# Reading side-chain swaps in a minibinder interface

The target is a ubiquitin-like protease family profile domain-containing protein from Arthrodermataceae.

Target sequence: MTSRDGEIPYPSAITSGDRTNNPSLELEPEMLYITLFRMPKDGNYHWALVIATTNRTGVVYHNTNDGEGFYISRFLHPHLLNSARFLVALKVSRLTAYERNFHEEFHRRIGEVPIEGHTCRTWLFDALFEVADQGLIDLQPNRAQLVQIENEALMYAERAAGNNSYITVAMSNAFKK

Starting binder sequence: GKIGISNLEDIKGLSSEVIEKIKEIIKNAKSLKEAKEKSFEVLKEFVDEEERDAVLMDIFWLI

This is the structural model for those sequences.
């Protein structure tokens, strides 16, 4: 993990006109983020959970659709912040025990959350509730708090989408400092 | 659900040759699944293995 001398320890929202060349945008490895990606219709976003692996990469977990239905998917995104569709990463939680098998256990646990009747977003919040309730992350399993987190993420995504495609990395008010 | 397609020139690391191949695939494909599968085959030739899933996600918008 790399930190910058003299910088504020917790980065706030960062604006950018260039998705690939903003050196002040950084993820914190081993943190859980809610991430939003651009969709064709204004006001619609694709929602994914990301566990950051470096300051610009992470493992993506999402309920996604290939035109034949929704399914849960996991993959490493080696250039997450450089993705043409990336809008927001919102830090929501630490992992309570980051061990070698954490990604497999996390994937297994969220895979037990039903996908029937869900979109990418509604599945994400049920998955987040489940892993919080199971103690895999230090976020409280509280539905009212999750609604507030959803509103935070939407606010940042709409700002990012509406201001000539800059991106944002931010910390949720729900994050335990 | 409609499929969104990114402006391919905005995707870092795709050459003009790859972009044109993917445009032709999208034009001729009969489904999103077919477009993604055929585009993935192109990416195998031109994009490093560890980046293919991320590039594919950038090309074809999730709905």
């Amino acid at each position: 993990m790399t930190s910058r001398d003299g910088e504020i320890p917790y980065p706030s929202a960062i604006t950018s006109g260039d998705r690939t060349n903003n050196p002040s945008l950084e993820l914190e490895p081993e943190m859980l983020y809610i991430t939003l990606f651009r969709m064709p219709k204004d006001g619609n976003y694709h929602w994914a959970l990301v566990i950051a692996t470096t300051n610009r990469t992470g493992v993506v977990y999402h309920n996604t659709n290939d035109g034949e239905g929704f399914y849960i998917s996991r993959f490493l995104h080696p250039h997450l912040l450089n993705s043409a569709r990336f809008l927001v990463a919102l830090k929501v939680s630490r992992l309570t025990a980051y061990e070698r098998n954490f990604h497999e256990e996390f994937h297994r646990r969220i895979g037990e959350v039903p996908i029937e009747g869900h979109t990418c977003r509604t599945w994400l919040f049920d998955a987040l509730f489940e892993v919080a309730d199971q103690g895999l992350i230090d976020l409280q399993p509280n539905r009212a708090q999750l609604v507030q987190i959803e509103n935070e993420a939407l606010m940042y995504a709409e700002r990012a989408a509406g201001n000539n495609s800059y991106i944002t990395v931010a910390m949720s008010n729900a994050f335990k400092k | 659900g409609k499929i969104g397609i990114s402006n391919l020139e905005d995707i870092k690391g795709l050459s003009s040759e790859v972009i044109e191949k993917i445009k032709e695939i999208i034009k001729n494909a009969k489904s999103l699944k077919e477009a993604k599968e055929k585009s993935f085959e192109v990416l195998k030739e031109f994009v490093d293995e560890e980046e293919r899933d991320a590039v594919l996600m950038d090309i074809f918008w999730l709905i």

Every structure and every effect on binding described here is computed rather than measured.

## The binder's third helix and tail

Round 1. What does Glu51Asp, a shorter acid in the binder's third helix, do?

Result: Computed binding goes down. Neither version is placed reliably on the target, so contacts cannot explain why. The starting design remains the running best.

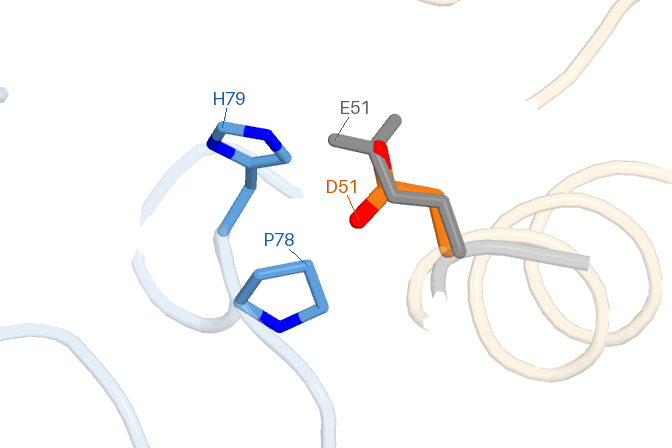
Glu51Asp near target Pro78 and His79, with the old side chain gray, the new one orange and target residues blue. The close-ups each come from a single predicted structure, whose polar contacts are dashed; the description keeps to bonds found in a majority of the models.

Round 2. How does Leu62His, a polar ring in the binder's tail loop, fare?

Result: Predicted binding is about the same. The binder still has no dependable position, and the swap is dropped.

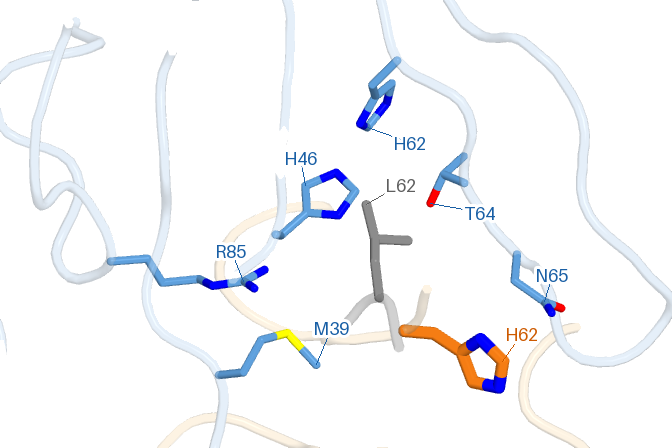
Leu62His with target His46, His62 and Thr64.

Round 3. What about Ile63Asn, which makes the binder's terminal side chain polar?

Result: The calculation is essentially indifferent. The binder's placement stays uncertain, and Ile63 is retained.

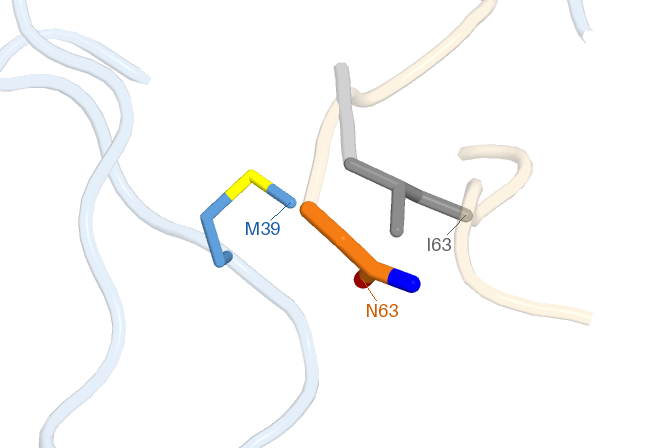
Ile63Asn beside target Met39.

Round 4. What happens with Leu62Asn, the same amide one position earlier?

Result: Predicted binding is stronger. The binder now settles into a defined position, with Asn62 hydrogen bonding to His46 and Thr64 on the target's strands. Leucine's side chain cannot form such bonds, and histidine brings no gain, so the amide's size and geometry probably matter beyond polarity alone. This becomes the running best.

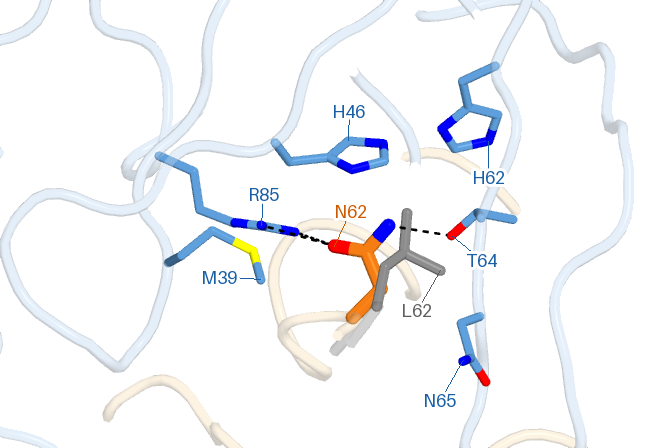
Leu62Asn with target His46, Thr64 and Asn65.

Round 5. How does Met57Phe + Ile63Val, a ring in the third helix and a smaller terminal residue, compare?

Result: The pair is strongly favored by the calculation. Binder Met57 lies against target Phe37 and Phe75, whereas Phe57 also contacts His46, His62 and Arg85. A flat, rigid ring plausibly suits this largely aromatic patch.

Binder Ile63 only grazes the target, while Val63 nestles against target Met39, Phe70 and Cys120, and its backbone hydrogen bonds to Thr64 and the Asn65 backbone. This round cannot divide the credit, and both swaps enter the running best.

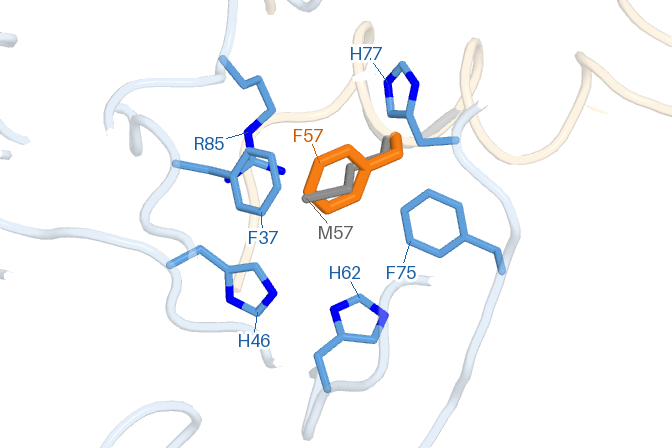
Met57Phe among target Phe37, His46, His62, Phe75 and Arg85.

Round 6. What does Asp53Ile, trading charge for hydrocarbon in the third helix, do?

Result: The swap is predicted to be harmful. Both residues touch target Phe75, but binder Lys33 loses its packing against target Asp66. An aromatic neighbor evidently does not guarantee that a greasier residue will help. Asp53 stays.

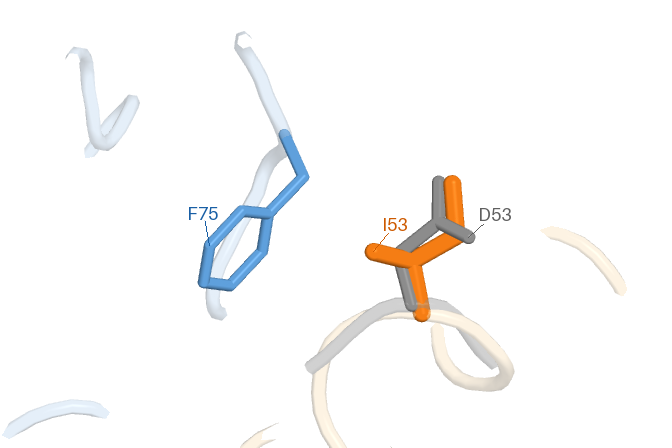
Asp53Ile beside target Phe75, with the old binder laid onto the new pose.

Round 7. What follows from Phe57Leu, still hydrophobic but without the ring?

Result: Computed binding falls sharply. The binder no longer has a reliable placement, which suggests that the ring anchors it among target Phe37, His46, His62 and Phe75. Phe57 is kept.

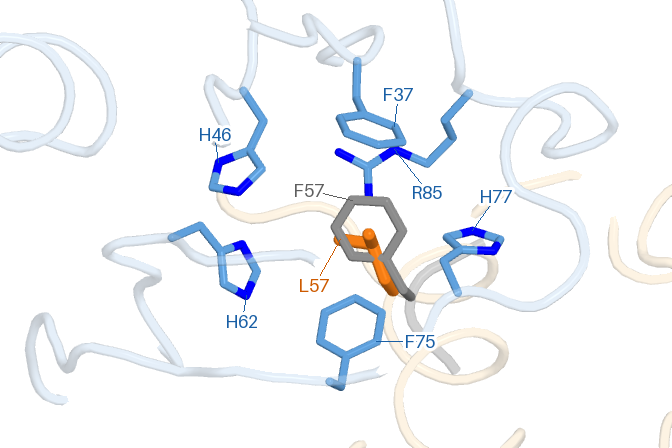
Phe57Leu among target Phe37, His46, His62 and Phe75.

## Where the binder meets the target's loops

Round 8. How does Leu32Asn, in the binder's second helix, fare?

Result: Predicted binding is weaker. Leu32 rests against target Asp66, which Asn32 hardly reaches, and a new contact from binder Lys36 to Asp66 does not compensate. Even a charged residue has carbon atoms to pack against, which may be why leucine suits this spot. Leu32 remains.

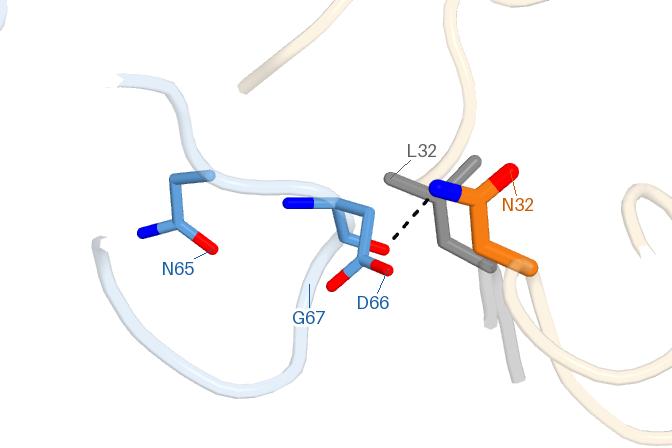
Leu32Asn beside target Asn65, Asp66 and Gly67.

Round 9. What does Trp61Ile + Val63Ile do in the binder's tail?

Result: The calculation disfavors the pair. Trp61 spans target Arg38, Met39, Pro40 and Arg85, while Ile61 keeps only Arg85 of these and turns to Phe37 and His46. Ile63 retains target Phe70 but loses valine's other contacts, including the backbone hydrogen bonds. Contacts shift elsewhere too, with binder Phe57 no longer lying against target Arg85. Either swap could be responsible, and neither is kept.

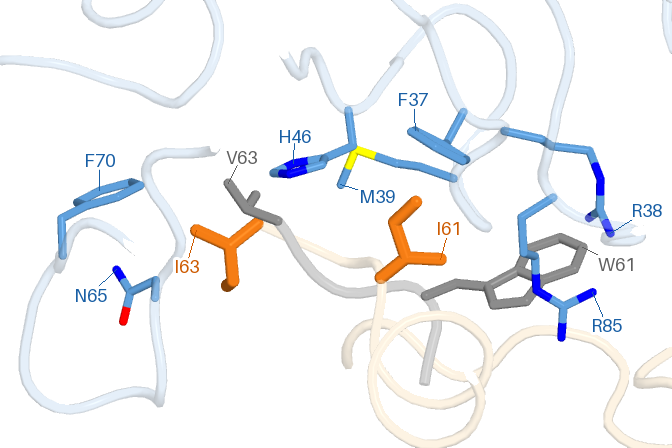
Trp61Ile + Val63Ile with target Phe37, Arg38, Met39, Phe70 and Arg85.

Round 10. What about Leu32Val, a smaller branched hydrocarbon?

Result: The swap is predicted to be harmless, with no clear gain. Valine still leans on target Asp66, so a modest nonpolar side chain seems sufficient. The running best keeps leucine.

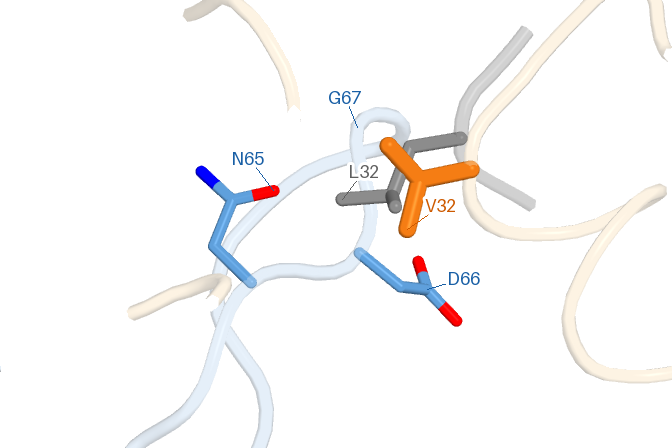
Leu32Val beside target Asn65, Asp66 and Gly67.

Round 11. And Leu32Gly, which removes the side chain altogether?

Result: Predicted binding is much weaker. Glycine scarcely meets target Asp66, and its flexibility may also loosen the second helix. Leu32 stays.

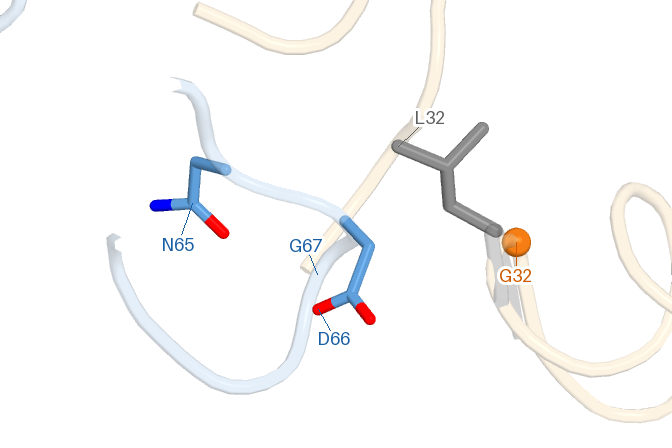
Leu32Gly beside target Asn65, Asp66 and Gly67.

Round 12. How does Glu51Tyr + Val63Gln, altering the third helix and tail together, compare?

Result: Computed binding holds about level. Tyr51 keeps glutamate's contact with target Pro78, loses the hydrogen bond to His79 and reaches Tyr10. Gln63 preserves valine's contacts and adds a hydrogen bond to the backbone of target Cys120. The binder shifts, and its Asn62 gains a bond to target Thr64. Gains and losses may cancel, and neither swap is carried forward.

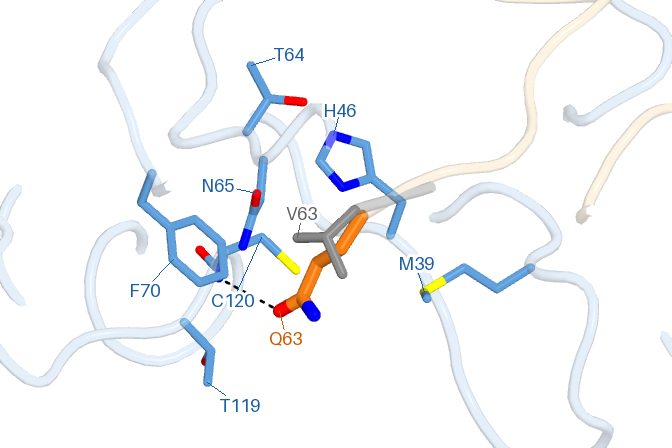
Val63Gln with target Met39, Thr64, Asn65, Phe70 and Cys120.

## The binder's N-terminal loop

Round 13. What does Ser6Gly, in a loop near the beginning of the chain, do?

Result: Computed binding goes up. Neither residue makes lasting contact with the target. Elsewhere, the backbone of binder Trp61 gains a hydrogen bond to target Arg85, while binder Asp58 loses its packing against target Ser83. Glycine allows backbone angles that serine resists, so the effect may be indirect, though the contacts do not settle it. Gly6 joins the running best.

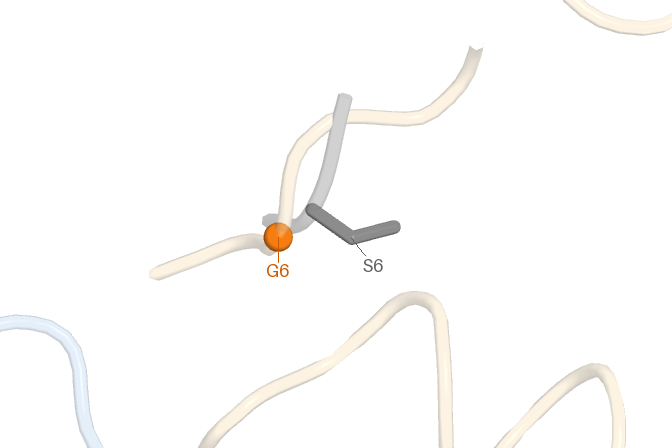
Ser6Gly, with no target residue close enough to be drawn.

## Around target Asp66, Phe75 and Arg85

Round 14. What happens with Leu32Lys + Trp61Ile, a positive charge in the second helix and a smaller tail residue?

Result: The pair is strongly disfavored by the calculation. Lys32 maintains contact with target Asp66 and hydrogen bonds to the Asn65 backbone. Ile61 again gives up target Arg38, Met39 and Pro40. Binder Phe57 and Phe60 lose backbone bonds to target Arg85, although binder Asp58 gains one. This round cannot separate the swaps, and both are dropped.

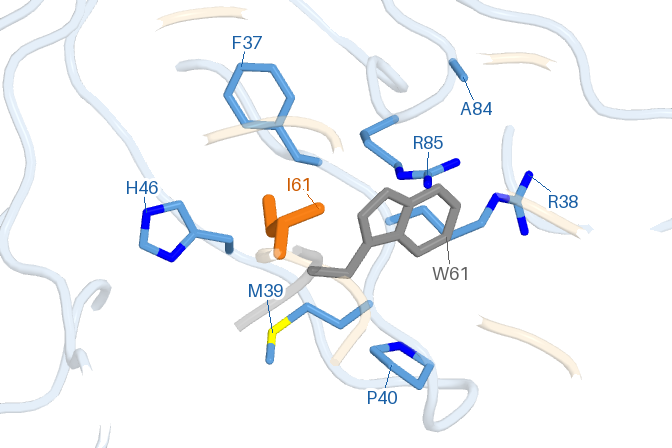
Trp61Ile with target Arg38, Met39, Pro40 and Arg85.

Round 15. How does Leu32Gly fare now that the binder carries Gly6?

Result: Computed binding goes down. Contact with target Asp66 fades as before, and binder Trp61 loses its backbone bond to target Arg85 while picking up Ala84. The penalty is milder than in round 11, so the cost of a swap appears to depend on the rest of the sequence. Leu32 is retained.

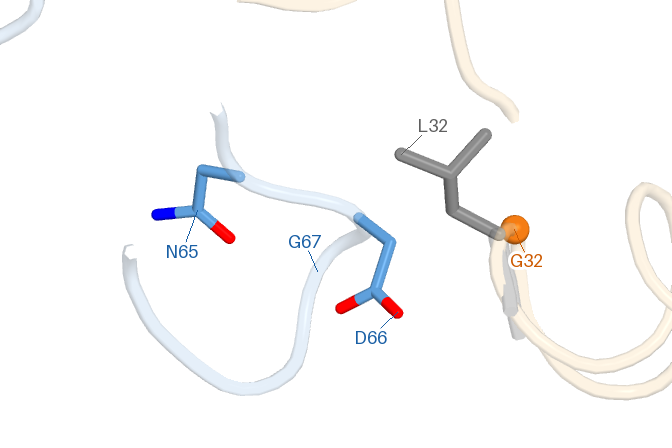
Leu32Gly next to target Asn65, Asp66 and Gly67.

Round 16. What about Asp53Ala, which trims the acid to a methyl group?

Result: The swap is predicted to be very harmful. Alanine still touches target Phe75, but the tail rearranges. Binder Asn62 loses hydrogen bonds to target Asn65 and Arg85, and binder Val63 loses its bond to target Thr64, despite some new packing. Since isoleucine is also disfavored here, aspartate may help position the binder in a way its direct contact does not reveal. Asp53 stays.

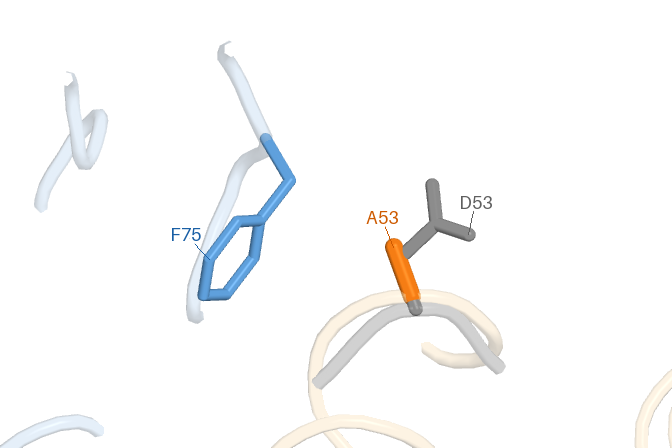
Asp53Ala beside target Phe75.

Round 17. What does Trp61Ile do on its own?

Result: Predicted binding is far weaker. Isoleucine exchanges target Arg38, Met39 and Pro40 for Phe37 and His46, and binder Phe57 loses its hold on target Arg85. That arginine gains contacts with binder Asn7, Asp10 and Ile11, including a salt bridge to Asp10, without making up the loss. Tryptophan's broad ring probably covers a surface that isoleucine cannot, which may also contribute to rounds 9 and 14. Trp61 is kept.

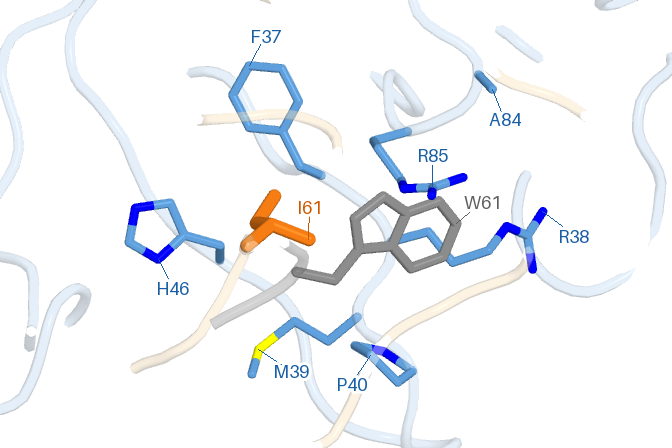
Trp61Ile among target Phe37, Arg38, Met39, Pro40, His46 and Arg85.

## The whole interface

The best design overall carries Ser6Gly + Met57Phe + Leu62Asn + Ile63Val. Its predicted binding is far stronger than that of the start, and its interface is modelled with confidence.

Final binder sequence: GKIGIGNLEDIKGLSSEVIEKIKEIIKNAKSLKEAKEKSFEVLKEFVDEEERDAVLFDIFWNV

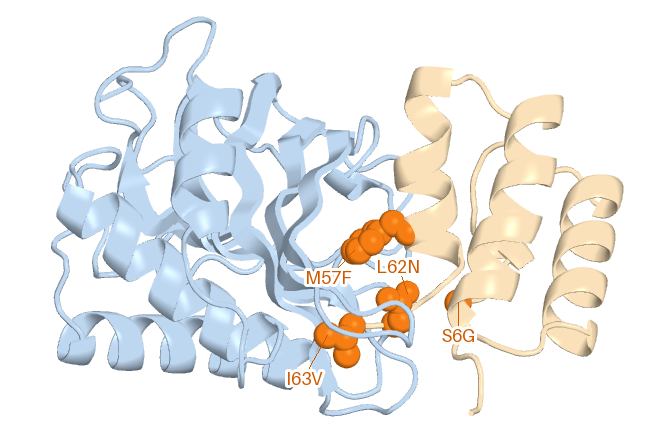
The final complex, with the target pale blue, the binder pale orange and side chains that differ from the start as orange spheres.

## What this target wants from a binder

The predictions favor aromatic anchors: phenylalanine at binder position 57, against target Phe37, His46, His62 and Phe75, and tryptophan at 61, across target Arg38, Met39 and Pro40. Both also meet target Arg85, which hydrogen bonds to the nearby binder backbone.

In the tail, they favor asparagine at 62, which in the final model bonds to the backbone of target Asn65. Valine at 63 fits against target Met39, Phe70 and Cys120, although its benefit is never isolated and glutamine is tolerated alongside Tyr51.

Around this core, they favor leucine or valine at 32 against target Asp66, aspartate at 53 and glycine at 6. The final model also pairs binder Lys33 with target Glu68, binder Glu51 with target His79, and binder Asp58 with target His77 and Ser83, though no round isolates the value of these polar contacts.

The calculations argue against replacing either aromatic anchor with a branched aliphatic residue, putting glycine or asparagine at 32, and exchanging the acid at 53 for a nonpolar side chain.